# Successive edits to a nanobody against a GFA domain-containing protein

The target was the GFA domain-containing protein of *Phanerochaete sordida*, or possibly one domain of it. The binder was a nanobody, a single antibody domain whose loops CDR1, CDR2 and CDR3 make most of the contacts. Both chains are numbered sequentially.

Target sequence: MSSQTDTPTETRQYNGACHCGKFKYTFPHAPFDNGETEVYSCNCSSCTASGLLPLRVPAKDFTFTAGTLDGLTRYTWNTGKYVHHFCPVCGTETVLTYDDNVTVNARTVAGLDLEKLKLKKFDGANLL

Starting nanobody sequence: EVQLVESGGGLVQAGGSLRLSCVASGIDVEDAFLAWYRQPPGNERDWVATIFAGRISYADSVKGRFTVSRDNAKNTLYLQMNSLEPEDTATYYCWDFYLNIWGQGTLVTVSS

This is the structural model for those sequences.
């Protein structure tokens, strides 16, 4: 059994935004839009409705450049620990948080080409 | 920071049983959207089972042989594997969907 963590030596700075631009942010990540990094897509009702494509980001490196987390509309269900954040103007799901942890919706990344993602399907339809 | 740590893997004879543990920190197993995946040698990761909001789903290949459970007091997710077969040989991973966080994995080898 390996306990090693793969740490990419190459990172890029990405920009994300809701559609109307009221909320903008930057974060570092290994390349994920080149067909090699797996991005999981869930068929559950929540992800189908919102289009969430989770991209894990170290919270210490995530920065808003327009707007703030508190300005986003919050949605929770079940126990309330996973918090979905939506732009109150245009409805874009921007980030999901769990305490201090941040997940970016990959769909919000500037210049994203969905056809270059390596999408992996995850069946959550019967769990939500 | 959220971490998932698997343990309990090892070598087992066909027909045997093994219980894997996934200890979580930084999230509550009770609330988490968690799955077990496995990666056979030289192959892609395959879905095994998922638990969220008290509901559990299993891959057809493991139904009736594998059982997911949790101990919220220990913040631990379990995978009980019975009637093991050589094709169950794989590195087993615990994963949180929303946070996209993988554990480091634990190797299970089933010998004939």
């Amino acid at each position: 059994m390996s306990s090693q963590t793969d740490t990419p030596t190459e990172t890029r700075q990405y920009n994300g935004a809701c559609h109307c631009g009221k909320f903008k942010y930057t974060f570092p990540h290994a390349p994920f839009d080149n067909g090699e990094t797996e991005v999981y897509s869930c068929n559950c009702s929540s992800c189908t409705a919102s289009g969430l494509l989770p991209l894990r980001v170290p919270a210490k490196d995530f920065t808003f450049t327009a707007g703030t987390l508190d300005g986003l509309t919050r949605y929770t269900w079940n126990t309330g620990k996973y918090v979905h954040h939506f732009c109150p103007v245009c409805g874009t799901e921007t980030v999901l948080t769990y305490d201090d942890n941040v997940t970016v919706n990959a769909r919000t990344v500037a210049g994203l080409d969905l056809e270059k993602l390596k999408l992996k399907k995850f069946d959550g339809a019967n769990l939500l | 920071e959220v971490q998932l740590v698997e343990s309990g893997g090892g070598l087992v004879q066909a027909g045997g049983s093994l219980r894997l543990s996934c200890v979580a920190s930084g999230i509550d197993v009770e609330d988490a959207f968690l799955a077990w995946y496995r990666q056979p040698p030289g192959n892609e990761r395959d879905w095994v089972a998922t638990i969220f909001a008290g509901r559990i789903s299993y891959a057809d290949s493991v139904k009736g042989r594998f059982t997911v459970s949790r101990d919220n007091a220990k913040n631990t997710l379990y995978l009980q594997m019975n009637s093991l077969e050589p094709e169950d040989t794989a590195t087993y991973y615990c994963w949180d969907f929303y946070l996209n966080i993988w554990g480091q994995g634990t190797l299970v080898t089933v010998s004939s």

All structures and binding effects described here were computed, presumably as reasonable guesses from a structure prediction model, and none was measured.

## The site

The target's site combined a greasy, aromatic surface (Tyr40, Cys42, Cys47, Pro54, Trp77, Tyr82, Tyr98, Phe122, Leu127, Leu128) with charged residues at its edges (Arg56, Lys81, Lys120). In the starting model, binder Phe97 of CDR3 sat among target Tyr40, Cys42, Cys47, Pro54 and Phe122. Binder Tyr98 lay against target Leu52, Tyr82, His84 and Leu96. Phe33 of CDR1 and Phe52 of CDR2 covered target Tyr82 and the Leu127 region. Each candidate below was compared with the best design so far, the parent.

## A32S/F33Y/Y98D

This candidate combined A32S and F33Y in CDR1 with Y98D in CDR3, and its predicted affinity was far lower; the parent was kept. Ala32 had only grazed target Tyr82, whereas Phe33 and Tyr98 were both well buried against the target. The model could no longer place the binder with confidence, so there were no new contacts to interpret. Y98D put a charge where an aromatic ring had met a largely greasy surface, a plausible but unisolated cause.

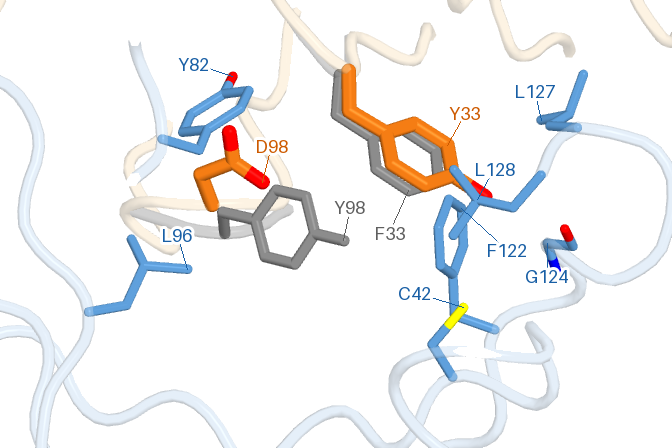
Close-up of Y98D and F33Y, laid onto the earlier design's pose, with old side chains in gray, new ones in orange and target residues, including Tyr82, Leu96, Phe122 and Leu127, in blue. Throughout, dashed lines are the polar contacts of just the one model drawn; only those that persist from model to model count as bonds in the text.

## N100Q

The single edit N100Q, in CDR3, was predicted to boost binding, and the candidate became the parent. Asn100 had made only marginal contact with target Tyr40, Pro54 and Arg56; Gln100 settled against Pro54. Glutamine keeps the amide but is longer, which probably explains the firmer contact. Elsewhere, Phe52 gained target Leu127, while Tyr37 lost target Tyr40.

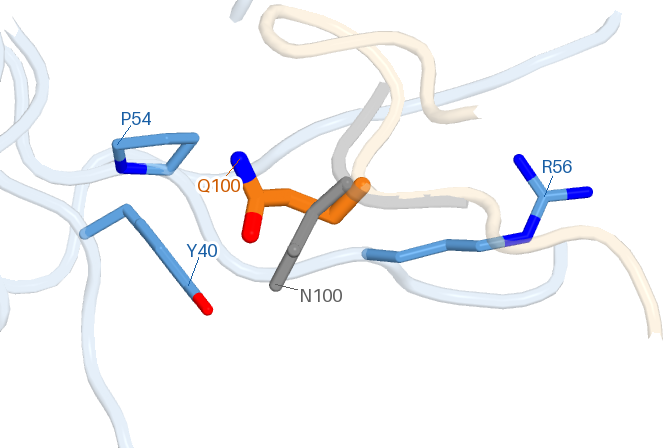
Close-up of N100Q with target residues Tyr40, Pro54 and Arg56.

## F33V

With F33V, in CDR1, predicted affinity decreased, and the parent stayed in place. Phe33 had packed against target Tyr82, Phe122 and Leu127, and its backbone had hydrogen-bonded to Tyr82. Val33 kept no steady contact with the target. The smaller, non-aromatic side chain presumably left this greasy patch poorly covered. New contacts from Asp31 and Ala32 did not make up for it, and Phe52 also lost Tyr82.

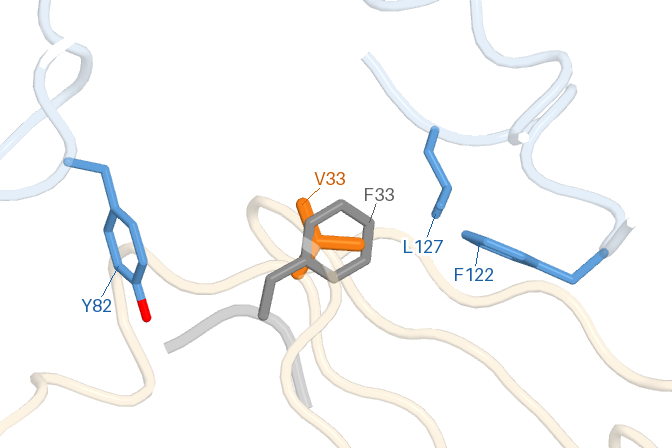
Close-up of F33V with target residues Tyr82, Phe122 and Leu127.

## Q100F

Q100F returned to the CDR3 position beside target Pro54, and it was predicted to diminish binding severely; Gln100 was retained. No trustworthy placement of the binder emerged, so the lost contact with Pro54 is the only one that can be named. Phenylalanine is bulkier than glutamine and lacks its polar amide, and either difference might be to blame.

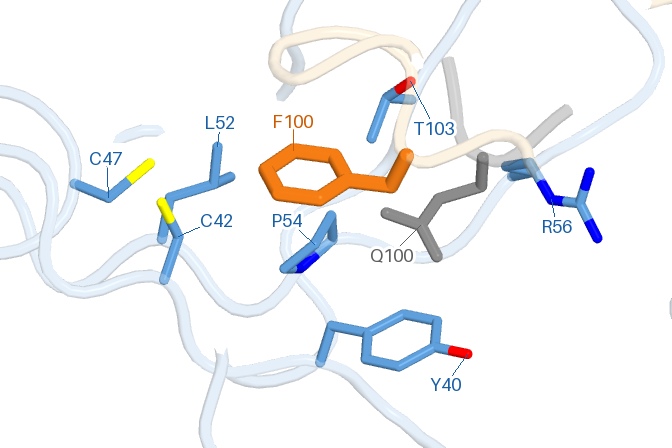
Close-up of Q100F with target residues Tyr40, Cys42, Cys47, Leu52, Pro54, Arg56 and Thr103.

## D31Y/F52Y/L99V

Here D31Y in CDR1, F52Y in CDR2 and L99V in CDR3 were made together. Predicted affinity fell far below the parent's, which was carried on. Yet the contacts looked healthy: Tyr31 gained target Thr79, Tyr52 kept Trp77, Tyr82, Leu127 and Leu128, and Val99 kept target Tyr98 while adding Asn101. Phe33 and Trp47 also picked up contacts. The contacts do not explain the large drop, and no single edit can be blamed.

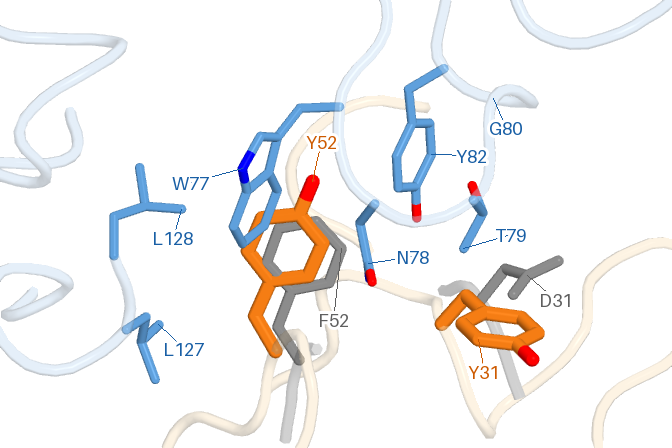
Close-up of F52Y and D31Y with target residues including Trp77, Asn78, Thr79, Tyr82, Leu127 and Leu128.

## F52Y/A53P

F52Y and A53P changed neighboring CDR2 residues, and the pair's predicted affinity was lower than that of the parent, which remained. Phe52 had covered target Trp77, Tyr82, Leu127 and Leu128, but Tyr52 now met only Asn78. Pro53 exchanged Trp77 for Thr79, and Phe33 lost its packing on Tyr82, although Ser57 gained Leu127. The loss of greasy and aromatic contact probably mattered, but the two edits cannot be separated.

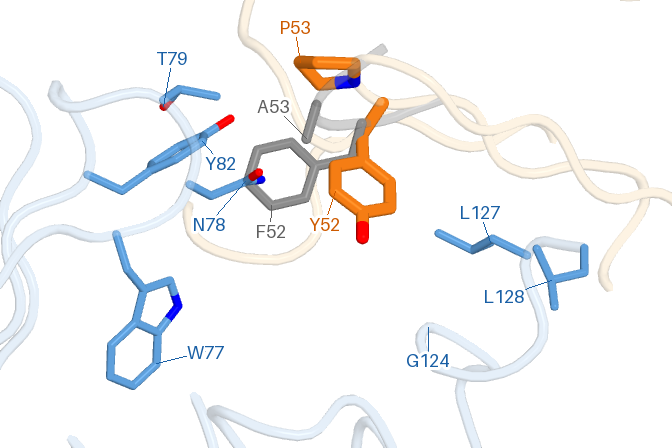
Close-up of F52Y and A53P with target residues including Trp77, Asn78, Thr79, Tyr82, Leu127 and Leu128.

## I56R

I56R, in CDR2, was tested alone and was predicted to diminish binding, so Ile56 stayed. Both side chains only brushed target Leu127. The clearer changes lay elsewhere: Phe33 lost its packing on Tyr82 and its backbone hydrogen bond there, and Phe52 also left Tyr82. Asp31 gained contacts with Asn78 and Tyr82, and Phe33 gained Cys42. The weaker hold on Tyr82 is the likelier reason, though an indirect one.

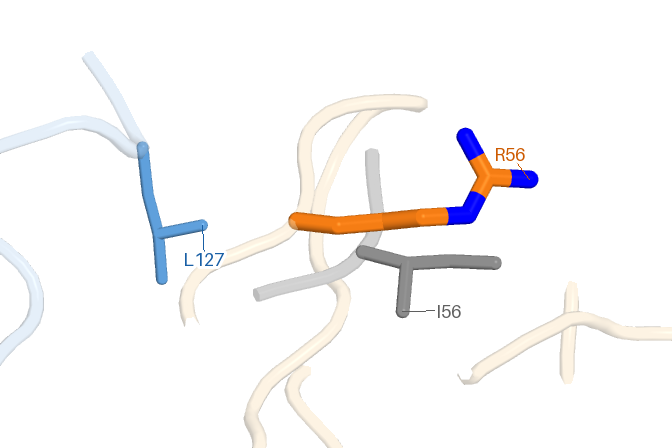
Close-up of I56R with target residue Leu127.

## G26K/I27T/I101T

This candidate joined G26K and I27T in CDR1 to I101T in CDR3, and predicted affinity decreased sharply; the parent was unchanged. Lys26, like Gly26, lay at the margin of target Tyr98. Thr27 kept Tyr98 and added a hydrogen bond to Tyr82, while Thr101 replaced packing on target Arg56 with a hydrogen bond. Phe33 and Phe52 again lost contact with Tyr82. The two threonines gave up greasy surface for polarity, possibly at a net cost.

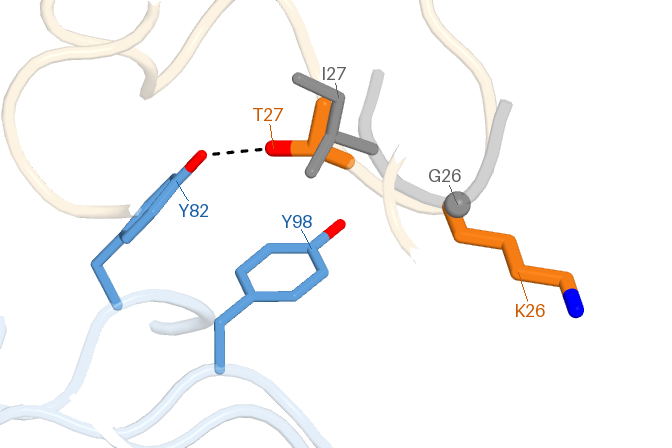
Close-up of I27T and G26K with target residues Tyr82 and Tyr98.

## A32L/F52Y/I56R

A32L in CDR1 was combined with F52Y and I56R in CDR2. Predicted affinity was higher, and all three edits were carried forward. Ala32 had barely reached target Tyr82; Leu32 packed on both Tyr82 and Tyr98, as a larger greasy side chain plausibly would. Tyr52 kept Trp77, Tyr82 and Leu128, and Arg56 still only grazed Leu127. Asp31 gained Lys81 and Tyr98, while Glu44 lost its salt bridge with Lys120 and Arg55 its hydrogen bond to the Asn126 backbone. The gain belongs to the set, and I56R had lowered predicted affinity when made alone.

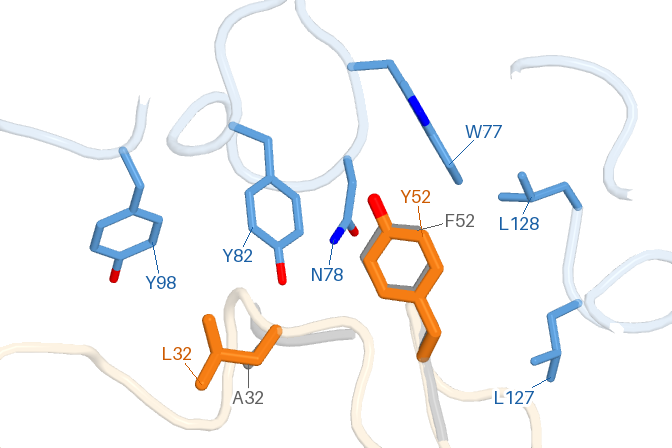
Close-up of F52Y and A32L with target residues Trp77, Asn78, Tyr82, Tyr98, Leu127 and Leu128.

## I27V/A53S

I27V in CDR1 and A53S in CDR2 were made together, and the pair was predicted to boost binding; it became the new parent. Val27 kept the packing on target Tyr98. Ser53 kept Trp77 and added a hydrogen bond to the backbone of Leu127, a likely contribution from its small polar side chain. Phe33 gained Leu128, Tyr52 gained Asn78, and Arg55 regained the Asn126 backbone. Glu44 also no longer sat close to the like-charged Glu38 of the target. The edits were not tested apart.

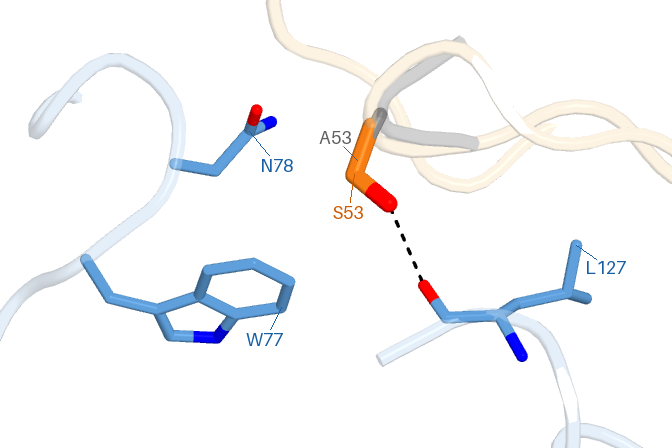
Close-up of A53S with target residues Trp77, Asn78 and Leu127.

## R55N/F97A/Q100F

R55N in CDR2 was joined by F97A and Q100F in CDR3, and predicted affinity was far lower than the parent's, which stood. Arg55 had hydrogen-bonded to the backbones of target Asn126 and Leu128, and Phe97 had filled the patch around Cys42 and Phe122. None of this could be traced afterward, because the binder had no dependable placement. Q100F had given the same result alone on an earlier parent, so it may have sufficed here.

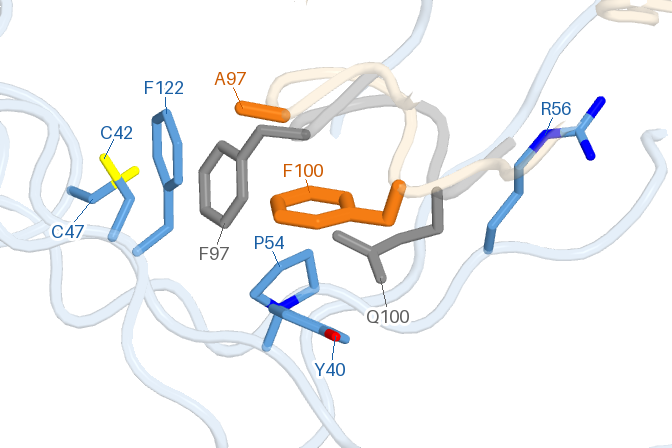
Close-up of F97A and Q100F with target residues Tyr40, Cys42, Cys47, Pro54, Arg56 and Phe122.

## D28E/L32I/F97W

D28E and L32I, in CDR1, accompanied F97W in CDR3, and the trio was predicted to diminish binding severely; the parent was retained. Glu28 kept the backbone hydrogen bond to target Tyr98, and Ile32 kept Tyr82 and Tyr98. Trp97 held most of its patch but exchanged Cys47 for Leu128. Around it, Phe33 lost Tyr82, Ala35 lost Phe122, and Glu44 again neared Glu38. Tryptophan may simply be too large here, though the edits were not separated.

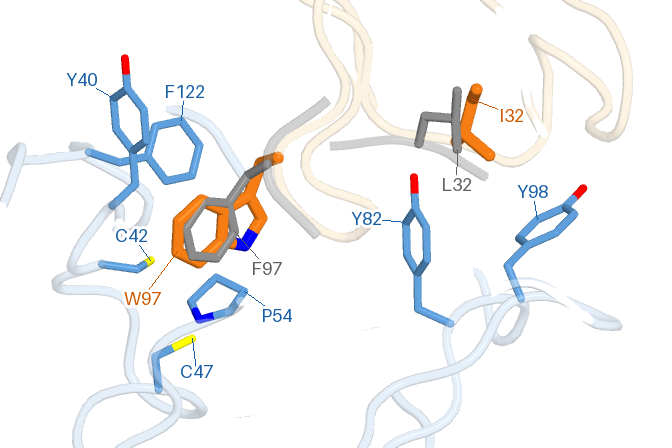
Close-up of F97W and L32I with target residues including Tyr40, Cys42, Cys47, Pro54, Tyr82, Tyr98 and Phe122.

## D96Y/Y98N

D96Y and Y98N both fell in CDR3, and together they sharply decreased predicted affinity, leaving the parent in place. Asp96 had hydrogen-bonded to target Tyr82, while binder Tyr98 had packed on Leu52, Tyr82, His84 and Leu96. The model found no reliable pose for the pair. Losing an acid and an aromatic ring at once is a plausible cause, but their shares are unknown.

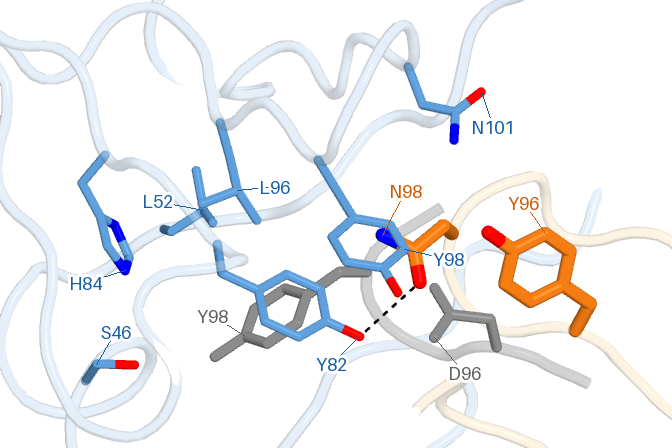
Close-up of Y98N and D96Y with target residues including Leu52, Tyr82, His84, Leu96 and Asn101.

## Q100N

Q100N restored the starting residue in CDR3, now within the improved parent, and predicted affinity was lower; Gln100 stayed. Asn100 touched target Glu38, Tyr40, Pro54 and Arg56 only lightly, whereas Gln100 had packed on Pro54. The shorter side chain probably reached less well. Ser53 also lost its hydrogen bond to the Leu127 backbone.

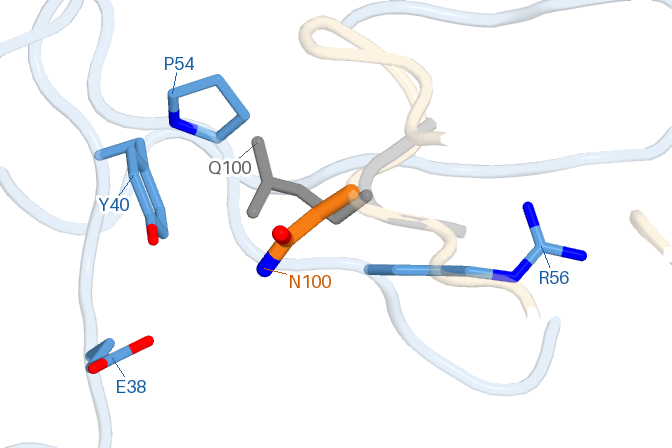
Close-up of Q100N with target residues Glu38, Tyr40, Pro54 and Arg56.

## D31H/S53L/S57D

D31H in CDR1 was combined with S53L and S57D in CDR2, and the candidate was predicted to bind less well than the parent, which was kept. His31 still packed on target Lys81 and Tyr98 but lost the hydrogen bonds to Thr79 and Tyr98. Leu53 spread over Trp77, Asn78 and Gly80 without the bond to the Leu127 backbone. Asp57 bonded to Asn126 yet sat near the like-charged Asp123. Lost polar contacts may explain the drop, but no edit stands alone.

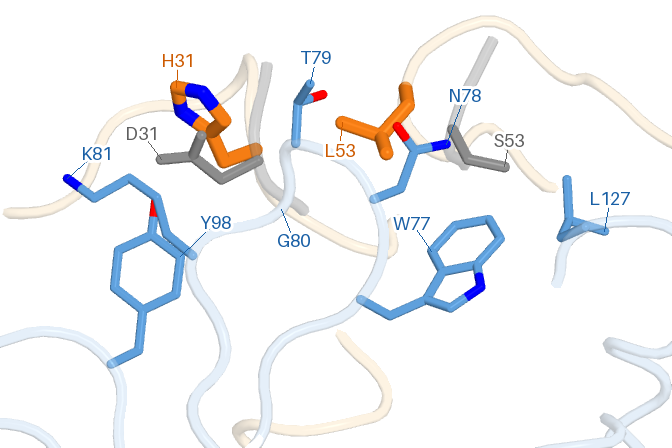
Close-up of D31H and S53L with target residues including Trp77, Asn78, Thr79, Lys81, Tyr98 and Leu127.

## F33W/Y98W

F33W in CDR1 and Y98W in CDR3 were paired, and predicted affinity was far lower; the parent remained. Trp33 kept its backbone hydrogen bond to target Tyr82 but lost its packing there, while reaching Cys44 and Gly124. Trp98 kept its earlier contacts and added Cys47 and Trp77. Meanwhile Leu32 lost Tyr98, Ala35 lost Phe122 and Tyr52 lost Trp77. The added bulk may have disturbed these neighbors, though the contacts do not fully account for so large a fall.

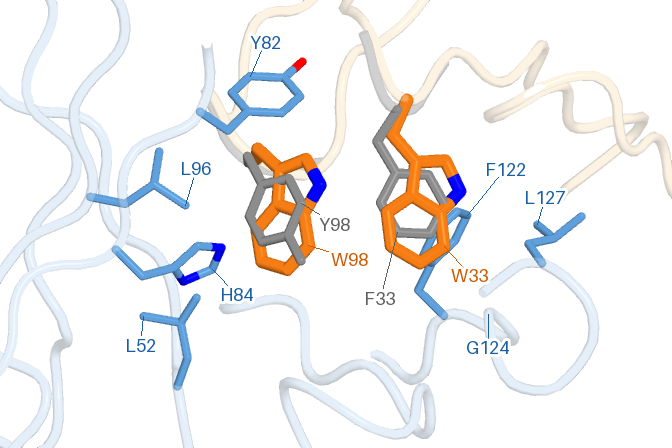
Close-up of Y98W and F33W with target residues including Leu52, Tyr82, His84, Leu96, Phe122 and Leu127.

## L32I/F97M

L32I in CDR1 was made with F97M in CDR3, and this pair too was predicted to diminish binding severely, so neither edit was adopted. Ile32 again kept target Tyr82 and Tyr98. Met97 held only Cys42, losing Tyr40, Cys47, Pro54 and Phe122. Asp31 also lost its contacts with Tyr98. Methionine lacks the aromatic ring that had filled this patch, a likely reason, although L32I was present as well.

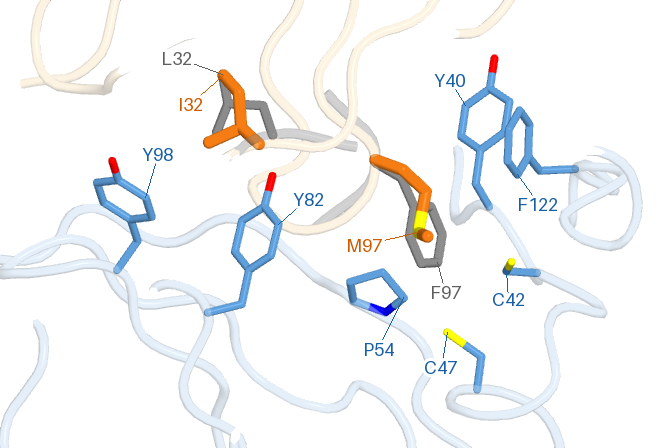
Close-up of F97M and L32I with target residues including Tyr40, Cys42, Cys47, Pro54, Tyr82, Tyr98 and Phe122.

## The final design

The best design was therefore the parent that emerged from I27V/A53S. It carried I27V, A32L, F52Y, A53S, I56R and N100Q, and its predicted affinity was far higher than that of the starting nanobody.

Final nanobody sequence: EVQLVESGGGLVQAGGSLRLSCVASGVDVEDLFLAWYRQPPGNERDWVATIYSGRRSYADSVKGRFTVSRDNAKNTLYLQMNSLEPEDTATYYCWDFYLQIWGQGTLVTVSS

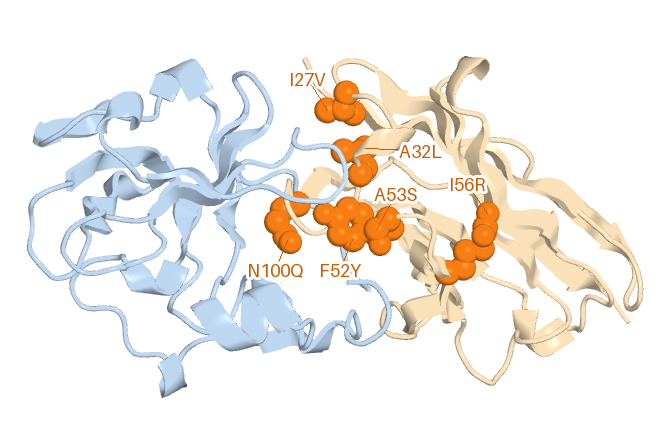
The whole final complex, with the target in pale blue, the binder in pale orange and the side chains that differ from the start as orange spheres.

## What this target wants from a binder

The predictions favor an aromatic core. Position 33 wants phenylalanine: valine alone lowered predicted affinity, and tyrosine and tryptophan appeared only in losing combinations. Phenylalanine at 97 and tyrosine at 98 also look best kept. Alanine, tryptophan and methionine at 97, and aspartate, asparagine and tryptophan at 98, all came with large losses, but always alongside other edits.

Position 100 gives the clearest lesson, since each change was also tested alone. It favors glutamine, long and polar, against target Pro54; asparagine was predicted to be weaker and phenylalanine much weaker.

Around target Tyr82 and Tyr98, a greasy residue at 32 and at 27 seems to suit. Leucine at 32 and valine at 27 arrived in improving sets, while isoleucine at 32 appeared only in losing ones despite similar contacts. At 53, a small polar serine is favored over proline or leucine, again without isolation. Tyrosine at 52 occurred in both better and worse candidates, so its value seems to depend on its neighbors. The same caution applies to arginine at 56, which lowered predicted affinity alone but belonged to an improving set.

Polar contacts at the rim deserve protection: Asp31 near Thr79, Lys81 and Tyr98, Arg55 at the Asn126 and Leu128 backbones, and Asp96 at Tyr82. Edits at all three occurred only in losing combinations. What the predictions advise against is charge or lost aromaticity in the core, extra bulk at 33, 97 and 98, and new acids near target Asp123, though most of these warnings rest on edits made together.